Substitutions in a nanobody against reductive dehalogenase subunit A

The target, bacterial reductive dehalogenase subunit A (possibly one domain of it): MTVTRFQDFPLADRDREWDGDSAEQRVRKWAGAEDEPNAAYRDAHVWYDGEKPENFTSYKLLFADVIGGELKAVPRAVMAAGNVMQGGRGGVDLPPGDIDRVKNHLARYYQKMGETAPWDR

The starting binder, a nanobody: QVQLQESGGGLVQAGGSLRLSCAASGSILVFDTMGWYRQAPGKLRELVAAISSGGSTDYADSVKGRFTISRDNAKNTVYLQMNSLKAEDTAVYYCNAKGNFHRVDLNYWGQGTQVTVSS

Folding the sequences together gives this model.
Amino acid sequence: MTVTRFQDFPLADRDREWDGDSAEQRVRKWAGAEDEPNAAYRDAHVWYDGEKPENFTSYKLLFADVIGGELKAVPRAVMAAGNVMQGGRGGVDLPPGDIDRVKNHLARYYQKMGETAPWDR
Amino acid sequence: QVQLQESGGGLVQAGGSLRLSCAASGSILVFDTMGWYRQAPGKLRELVAAISSGGSTDYADSVKGRFTISRDNAKNTVYLQMNSLKAEDTAVYYCNAKGNFHRVDLNYWGQGTQVTVSS
Repeated sequence: MTVTRFQDFPLADRDREWDGDSAEQRVRKWAGAEDEPNAAYRDAHVWYDGEKPENFTSYKLLFADVIGGELKAVPRAVMAAGNVMQGGRGGVDLPPGDIDRVKNHLARYYQKMGETAPWDR
Repeated sequence: QVQLQESGGGLVQAGGSLRLSCAASGSILVFDTMGWYRQAPGKLRELVAAISSGGSTDYADSVKGRFTISRDNAKNTVYLQMNSLKAEDTAVYYCNAKGNFHRVDLNYWGQGTQVTVSS
């Protein structure tokens, strides 16, 4: 269990639509991770299971997409993940000890967008 | 923030009817499954009815033919029509919503609404 290191990726346009399934495929290809996950693939997710890093399903809360050949954090994806995480530890299948760190990682992207995360308001 | 809010509980005479509603506020997802569970004093929480986003339903044997579950995906709301109520239906009824968001499994519960069936 672990929260990924914040990489301060550039932001995509605020109004850009985001499709998690399509974004995952582009990120997988961009990272050179089509056969197995790697650090670049991992860094596009907020959380991963460090005990099973070889499984793609271990990587959760994708927040990025590849746009113009660049990996970018997508504001709509960040806000959608934030909505899911709002309200504490109940209702999400993540280790309770990681919840605050996931929220803090997302909150840094909220700050980059000029906003305050819902749990910090 | 995702919150499930039940309504429609109360006191009713045996043979009567109630309609429960549960809205999932703060969610941007259509949940895979929404449903109702109930718990009477001294008993374990049990499934009453569940409905998938595609409309497939599942009912406890004890309520088949008397209760009907439905949902409105646009409003993220699930309903339970309870007819021919019996004293044995007295319980706290809990709304439940299950789904998945970017490989995170979601399992949200409401706070419950009391249904009391008097003789």

Residues are numbered sequentially along each chain, not by an antibody scheme. The site includes a nonpolar patch formed by the target's loop residue L61 and helical A80, A81 and V84, a polar region around E24 and Y41, and a loop running through G91 to L94. The binder's CDR3 loop spans these features with residues 101 to 108, while CDR1 and the N-terminus meet the target helix at A80, N83 and Q86. Nothing here has been assayed: structures and binding outcomes alike are computed. Each mutant is made from the best design so far, called the working design, and compared with it.

1. Here is the prediction for L106P with N107D: binding is far down. In the working design, L106 rests against target V84 and V92, and the N107 backbone hydrogen-bonds to that of target G91. The mutant cannot be placed reliably, so its contacts are unknown. Proline restricts the backbone and may distort this stretch, although the new charge next door could also contribute.

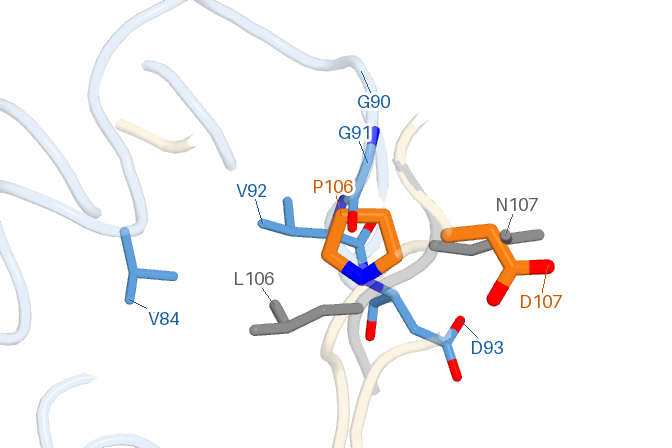
L106P and N107D near target V84, G91 and V92, with old side chains gray, new ones orange and target residues blue. In every panel, a dashed line is a polar contact in that particular model; only those that persist from model to model count as bonds in the text.

2. If the binder undergoes S27G and R103I, its complex is predicted to form much less readily. S27 only grazes target N83, but R103 makes a salt bridge with target E24 and hydrogen-bonds to Y41 and the backbones of F56 and Y59. No dependable pose emerges for the mutant. Isoleucine's side chain can supply neither charge nor hydrogen bonds, making it the likelier cause.

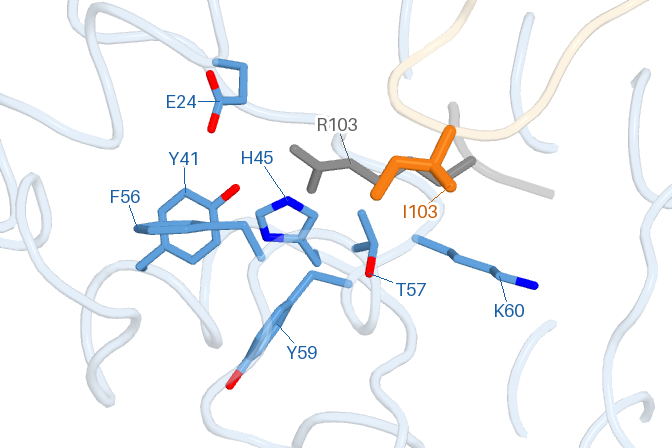
R103I among target E24, Y41, F56 and Y59.

3. I'd call V104F with D105Y a heavy loser for predicted binding. V104 nestles among target K60, L61, V92 and L94, while D105 pairs backbone to backbone with target D93. The new contacts are uncertain. Aromatic rings may be too bulky where the chains approach so closely, even though tyrosine removes a negative charge beside target D93.

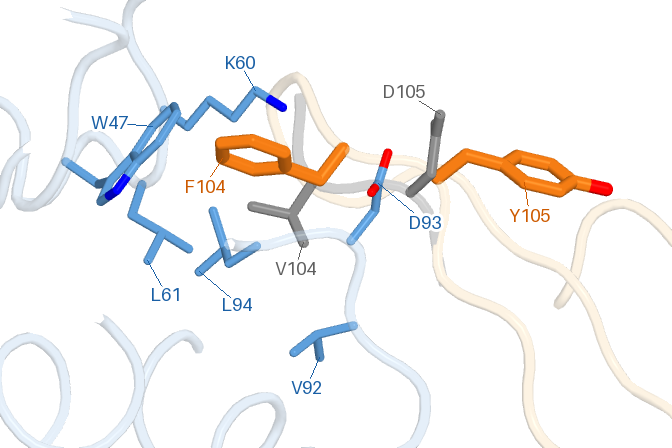
V104F and D105Y beside target K60, L61, V92, D93 and L94.

4. The S27V, F101G mutant is expected to bind far less avidly than the working design. S27 lies at the fringe, whereas F101 covers the target's nonpolar L61, A80, A81 and V84. How the mutant would sit is unresolved, but glycine has no side chain to cover that patch and also loosens the loop, either of which could explain the loss.

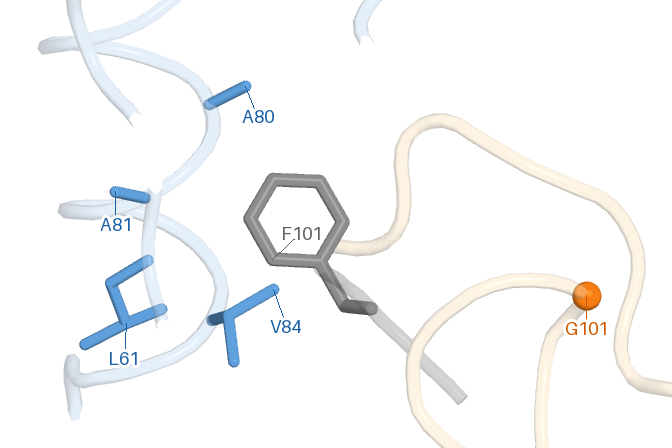
F101G at target L61, A80, A81 and V84.

5. The way I read the prediction, I28D with V104Q is a large loss for binding. I28 touches target A80, and V104 lies against target L61, V92 and L94. Both substitutions bring polar groups to nonpolar surfaces, where shedding water is costly without a hydrogen-bond partner. That explanation remains an inference, since the mutant has no trustworthy pose.

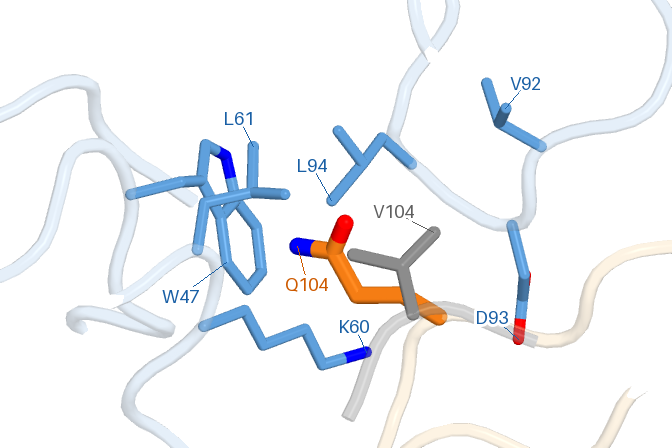
V104Q among target K60, L61, V92 and L94.

6. F101L and V104Y on the binder: predicted binding far down against the working design. Leucine replaces the broad ring lying on target L61 and V84, while tyrosine puts a much larger group where valine meets target K60 and L94. The new arrangement is uncertain, but the pair may leave one space underfilled and the other crowded.

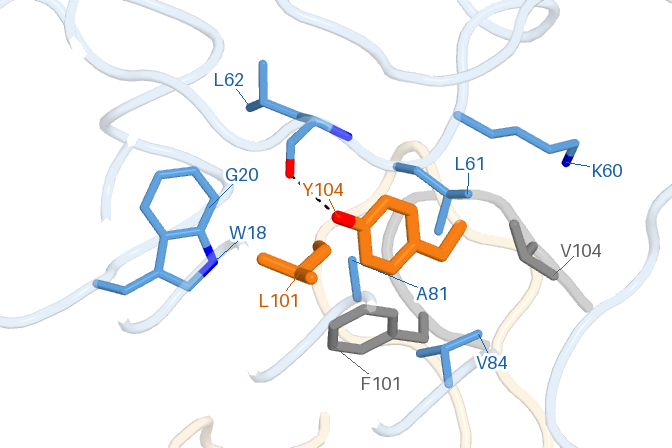
V104Y and F101L with target W18, K60, L61 and V84.

7. Here is the call for F101V with V104I: predicted binding is down. Both positions stay hydrophobic, yet the mutant finds no convincing placement. Valine at 101 probably covers less of the patch around target A80 and V84, and isoleucine adds bulk beside target L94. Shape seems to matter here as well as hydrophobicity.

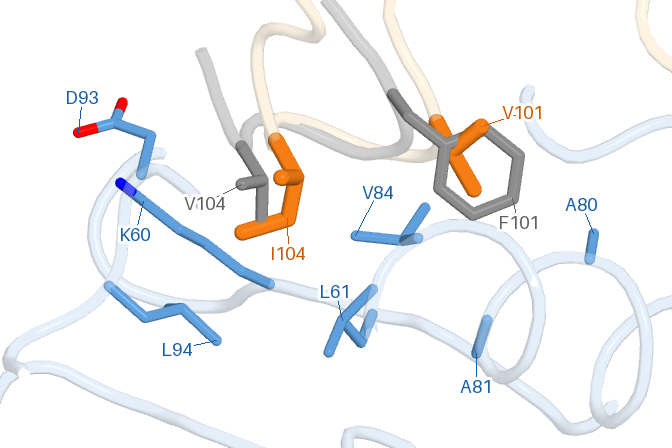
V104I and F101V with target L61, A80, V84 and L94.

8. With F101I and Y108E, the modelled complex forms much less readily. The substitutions remove the rings that lie on the target's L61 patch and on its G91, and what replaces those contacts cannot be established. Isoleucine may be a poor stand-in for a flat ring, but the charge introduced at 108 could share the blame.

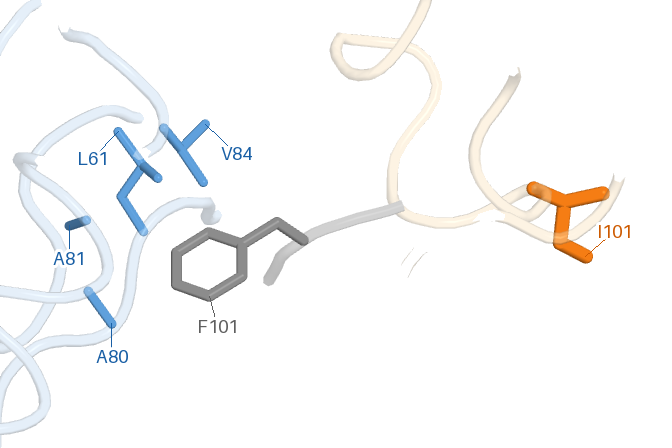
F101I beside target L61, A80, A81 and V84.

9. I'd call R103W with N107T a major loser for computed binding. The mutant's pose is unreliable, so chemistry is the only guide. N107 bonds to target G91 through its backbone, which threonine could in principle also do. Tryptophan, however, cannot reproduce the salt bridge from R103 to target E24, so suspicion falls mainly there.

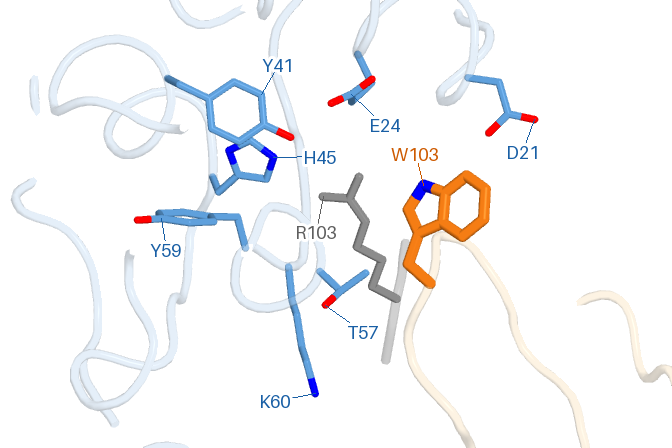
R103W among target E24, Y41, T57 and K60.

10. The L106Y, Y108F mutant is predicted to bind far more avidly than the working design. Y106 keeps leucine's contact with target V84 but gives up V92. F108, lacking the hydroxyl, lies against target Q86 and G87 instead of G91. Elsewhere, binder V2 gains packing against target N83 and a backbone hydrogen bond to Q86, and binder I28 reaches target M79. The pair may seat the binder better along the helix, though neither substitution can be credited alone. This becomes the working design.

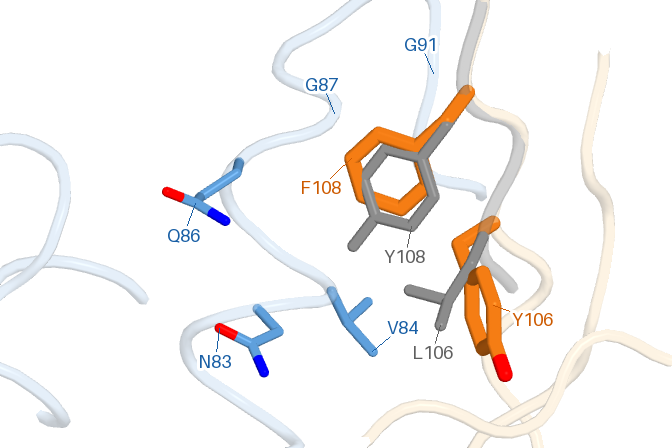
Y108F and L106Y near target V84, Q86, G87 and G91.

11. As I see it, L29W with D105N is a predicted loss for binding. W29 retains leucine's contacts with target A80 and V84 but loses N83. Binder I28 also leaves target A80, and binder F108 leaves target Q86. N105 looks locally helpful, removing the charge repulsion with target D93 and adding hydrogen bonds to it. Perhaps the bulky tryptophan disturbs the packing along the helix enough to outweigh that.

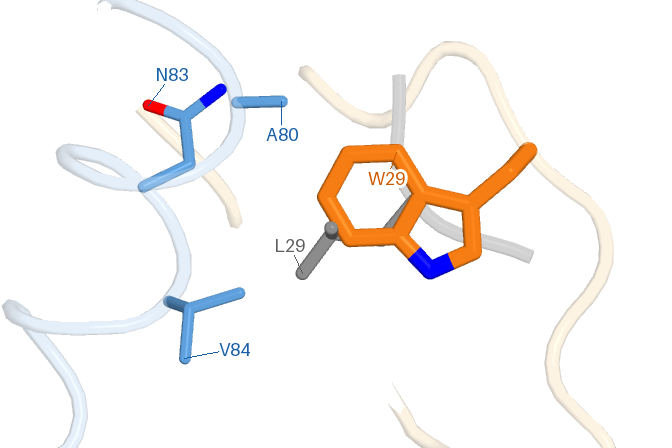
L29W beside target A80, N83 and V84.

12. R103K and Y106L on the binder: computed binding down against the working design. K103 keeps a hydrogen bond to the target's F56 backbone, but loses the E24 salt bridge and the bond to Y59 while staying near positively charged R28. Charge alone apparently cannot replace arginine's reach and branched tip. L106 regains target V92, but the helix contacts recently acquired by binder V2 and I28 disappear, so either substitution may be costly.

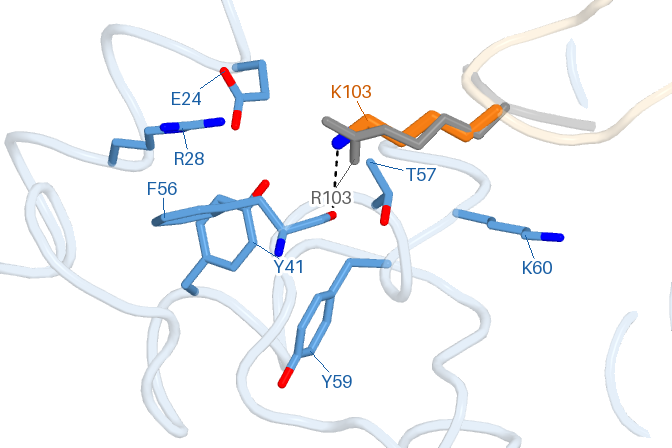
R103K among target E24, R28, F56 and Y59.

13. Here is the prediction for I28L with H102M: binding is up. L28 still touches target M79 and A80 and adds a backbone hydrogen bond to N83. M102 gives up histidine's side-chain hydrogen bonds to target E24, L61 and L62, but preserves the backbone pairing with L61 and extends its packing from L61 and L62 to W18 and G20. A flexible nonpolar chain may fit this corner better, although L28 could account for the gain too. Both substitutions join the working design.

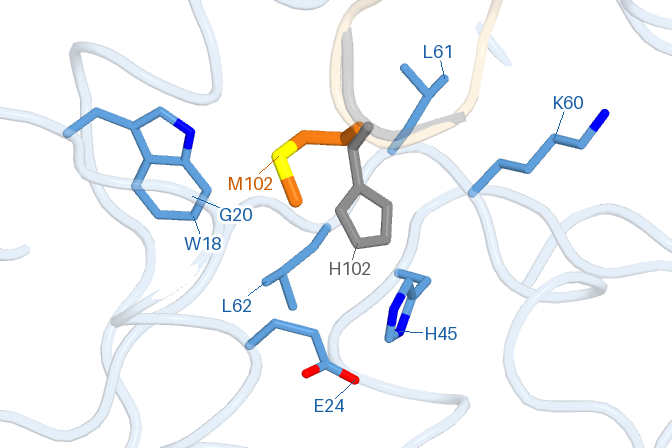
H102M among target W18, G20, E24, L61 and L62.

14. If the binder takes on L29P and F108Y, its complex is expected to form less readily. L29 lies against target A80, N83 and V84, whereas proline makes no lasting contact. Neighbouring binder L28 loses target M79 and its hydrogen bond to N83. Y108 stays on target G87 and adds a hydrogen bond to the V84 backbone, so the disturbed CDR1 seems the more plausible cause.

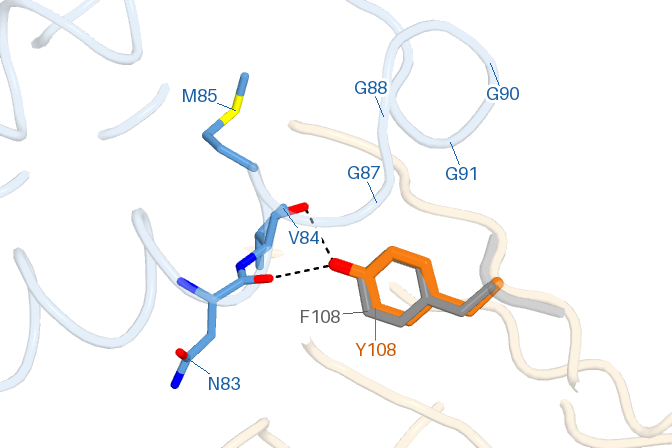
F108Y near target V84, G87 and G91.

15. I'd call F101D with Y106H a severe loser for predicted binding. F101 spans target W18, L61, A77, A80, A81 and V84, but aspartate holds no stable contact. H106 leaves target V84 and merely brushes D21 as the binder shifts, and binder V2, L28 and L29 lose contacts with the helix. A charge facing the nonpolar patch probably drives the disruption, though the loss of Y106 may add to it.

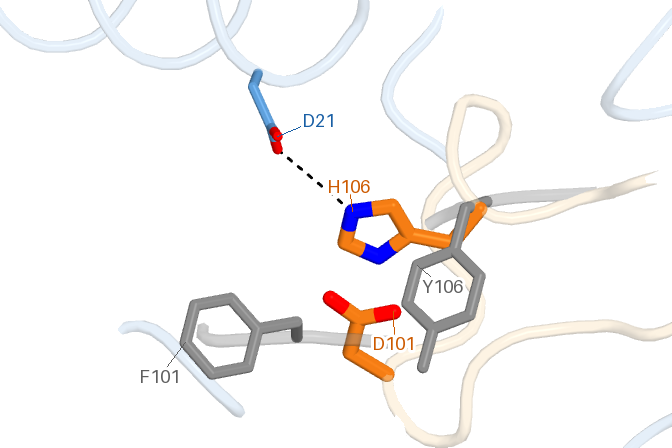
F101D and Y106H with target D21.

16. The L28Y, D105K mutant is predicted to bind about as well as the working design. Y28 makes the same contacts as leucine with target M79, A80 and N83, and binder G26 gains a backbone hydrogen bond to N83. K105 keeps the backbone pairing and packing with target D93 and removes the repulsion, but forms no salt bridge. The contacts do not explain why these apparent gains bring no benefit, and the substitutions are not carried forward.

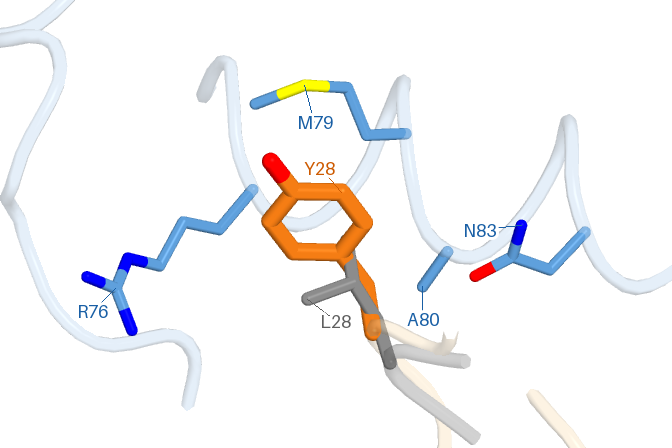
L28Y beside target R76, M79, A80 and N83.

The best design overall comes from mutant 13 and carries I28L, H102M, L106Y and Y108F: QVQLQESGGGLVQAGGSLRLSCAASGSLLVFDTMGWYRQAPGKLRELVAAISSGGSTDYADSVKGRFTISRDNAKNTVYLQMNSLKAEDTAVYYCNAKGNFMRVDYNFWGQGTQVTVSS

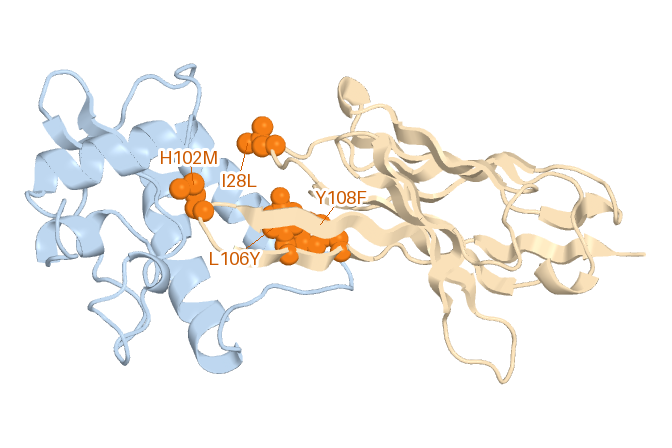
The whole final complex, with the target pale blue, the binder pale orange and side chains that differ from the start as orange spheres.

This design is predicted to bind far better than the start, and its modelled interface is moderately confident. Because the substitutions come in pairs, preferences at single positions are inferences.

The predictions favor a binder anchored by CDR3, with phenylalanine at 101 on the target's nonpolar patch, arginine at 103 reaching target E24 and the nearby backbone, and a compact valine at 104 between target L61 and L94. Around that core they favor Y106 together with F108, M102 together with L28, and leucine retained at 29 against the helix. Binder positions 102, 105 and 107 supply backbone hydrogen bonds to target L61, D93 and G91, while the side chains at 28 and 105 appear to allow some variety.

The predictions argue against shrinking or charging binder position 101, replacing R103 even with lysine, enlarging 104 or making it polar, and putting proline at 29 or 106 or tryptophan at 29. Extra hydrogen bonds do not reliably improve predicted binding when they come with poorer packing along the target helix.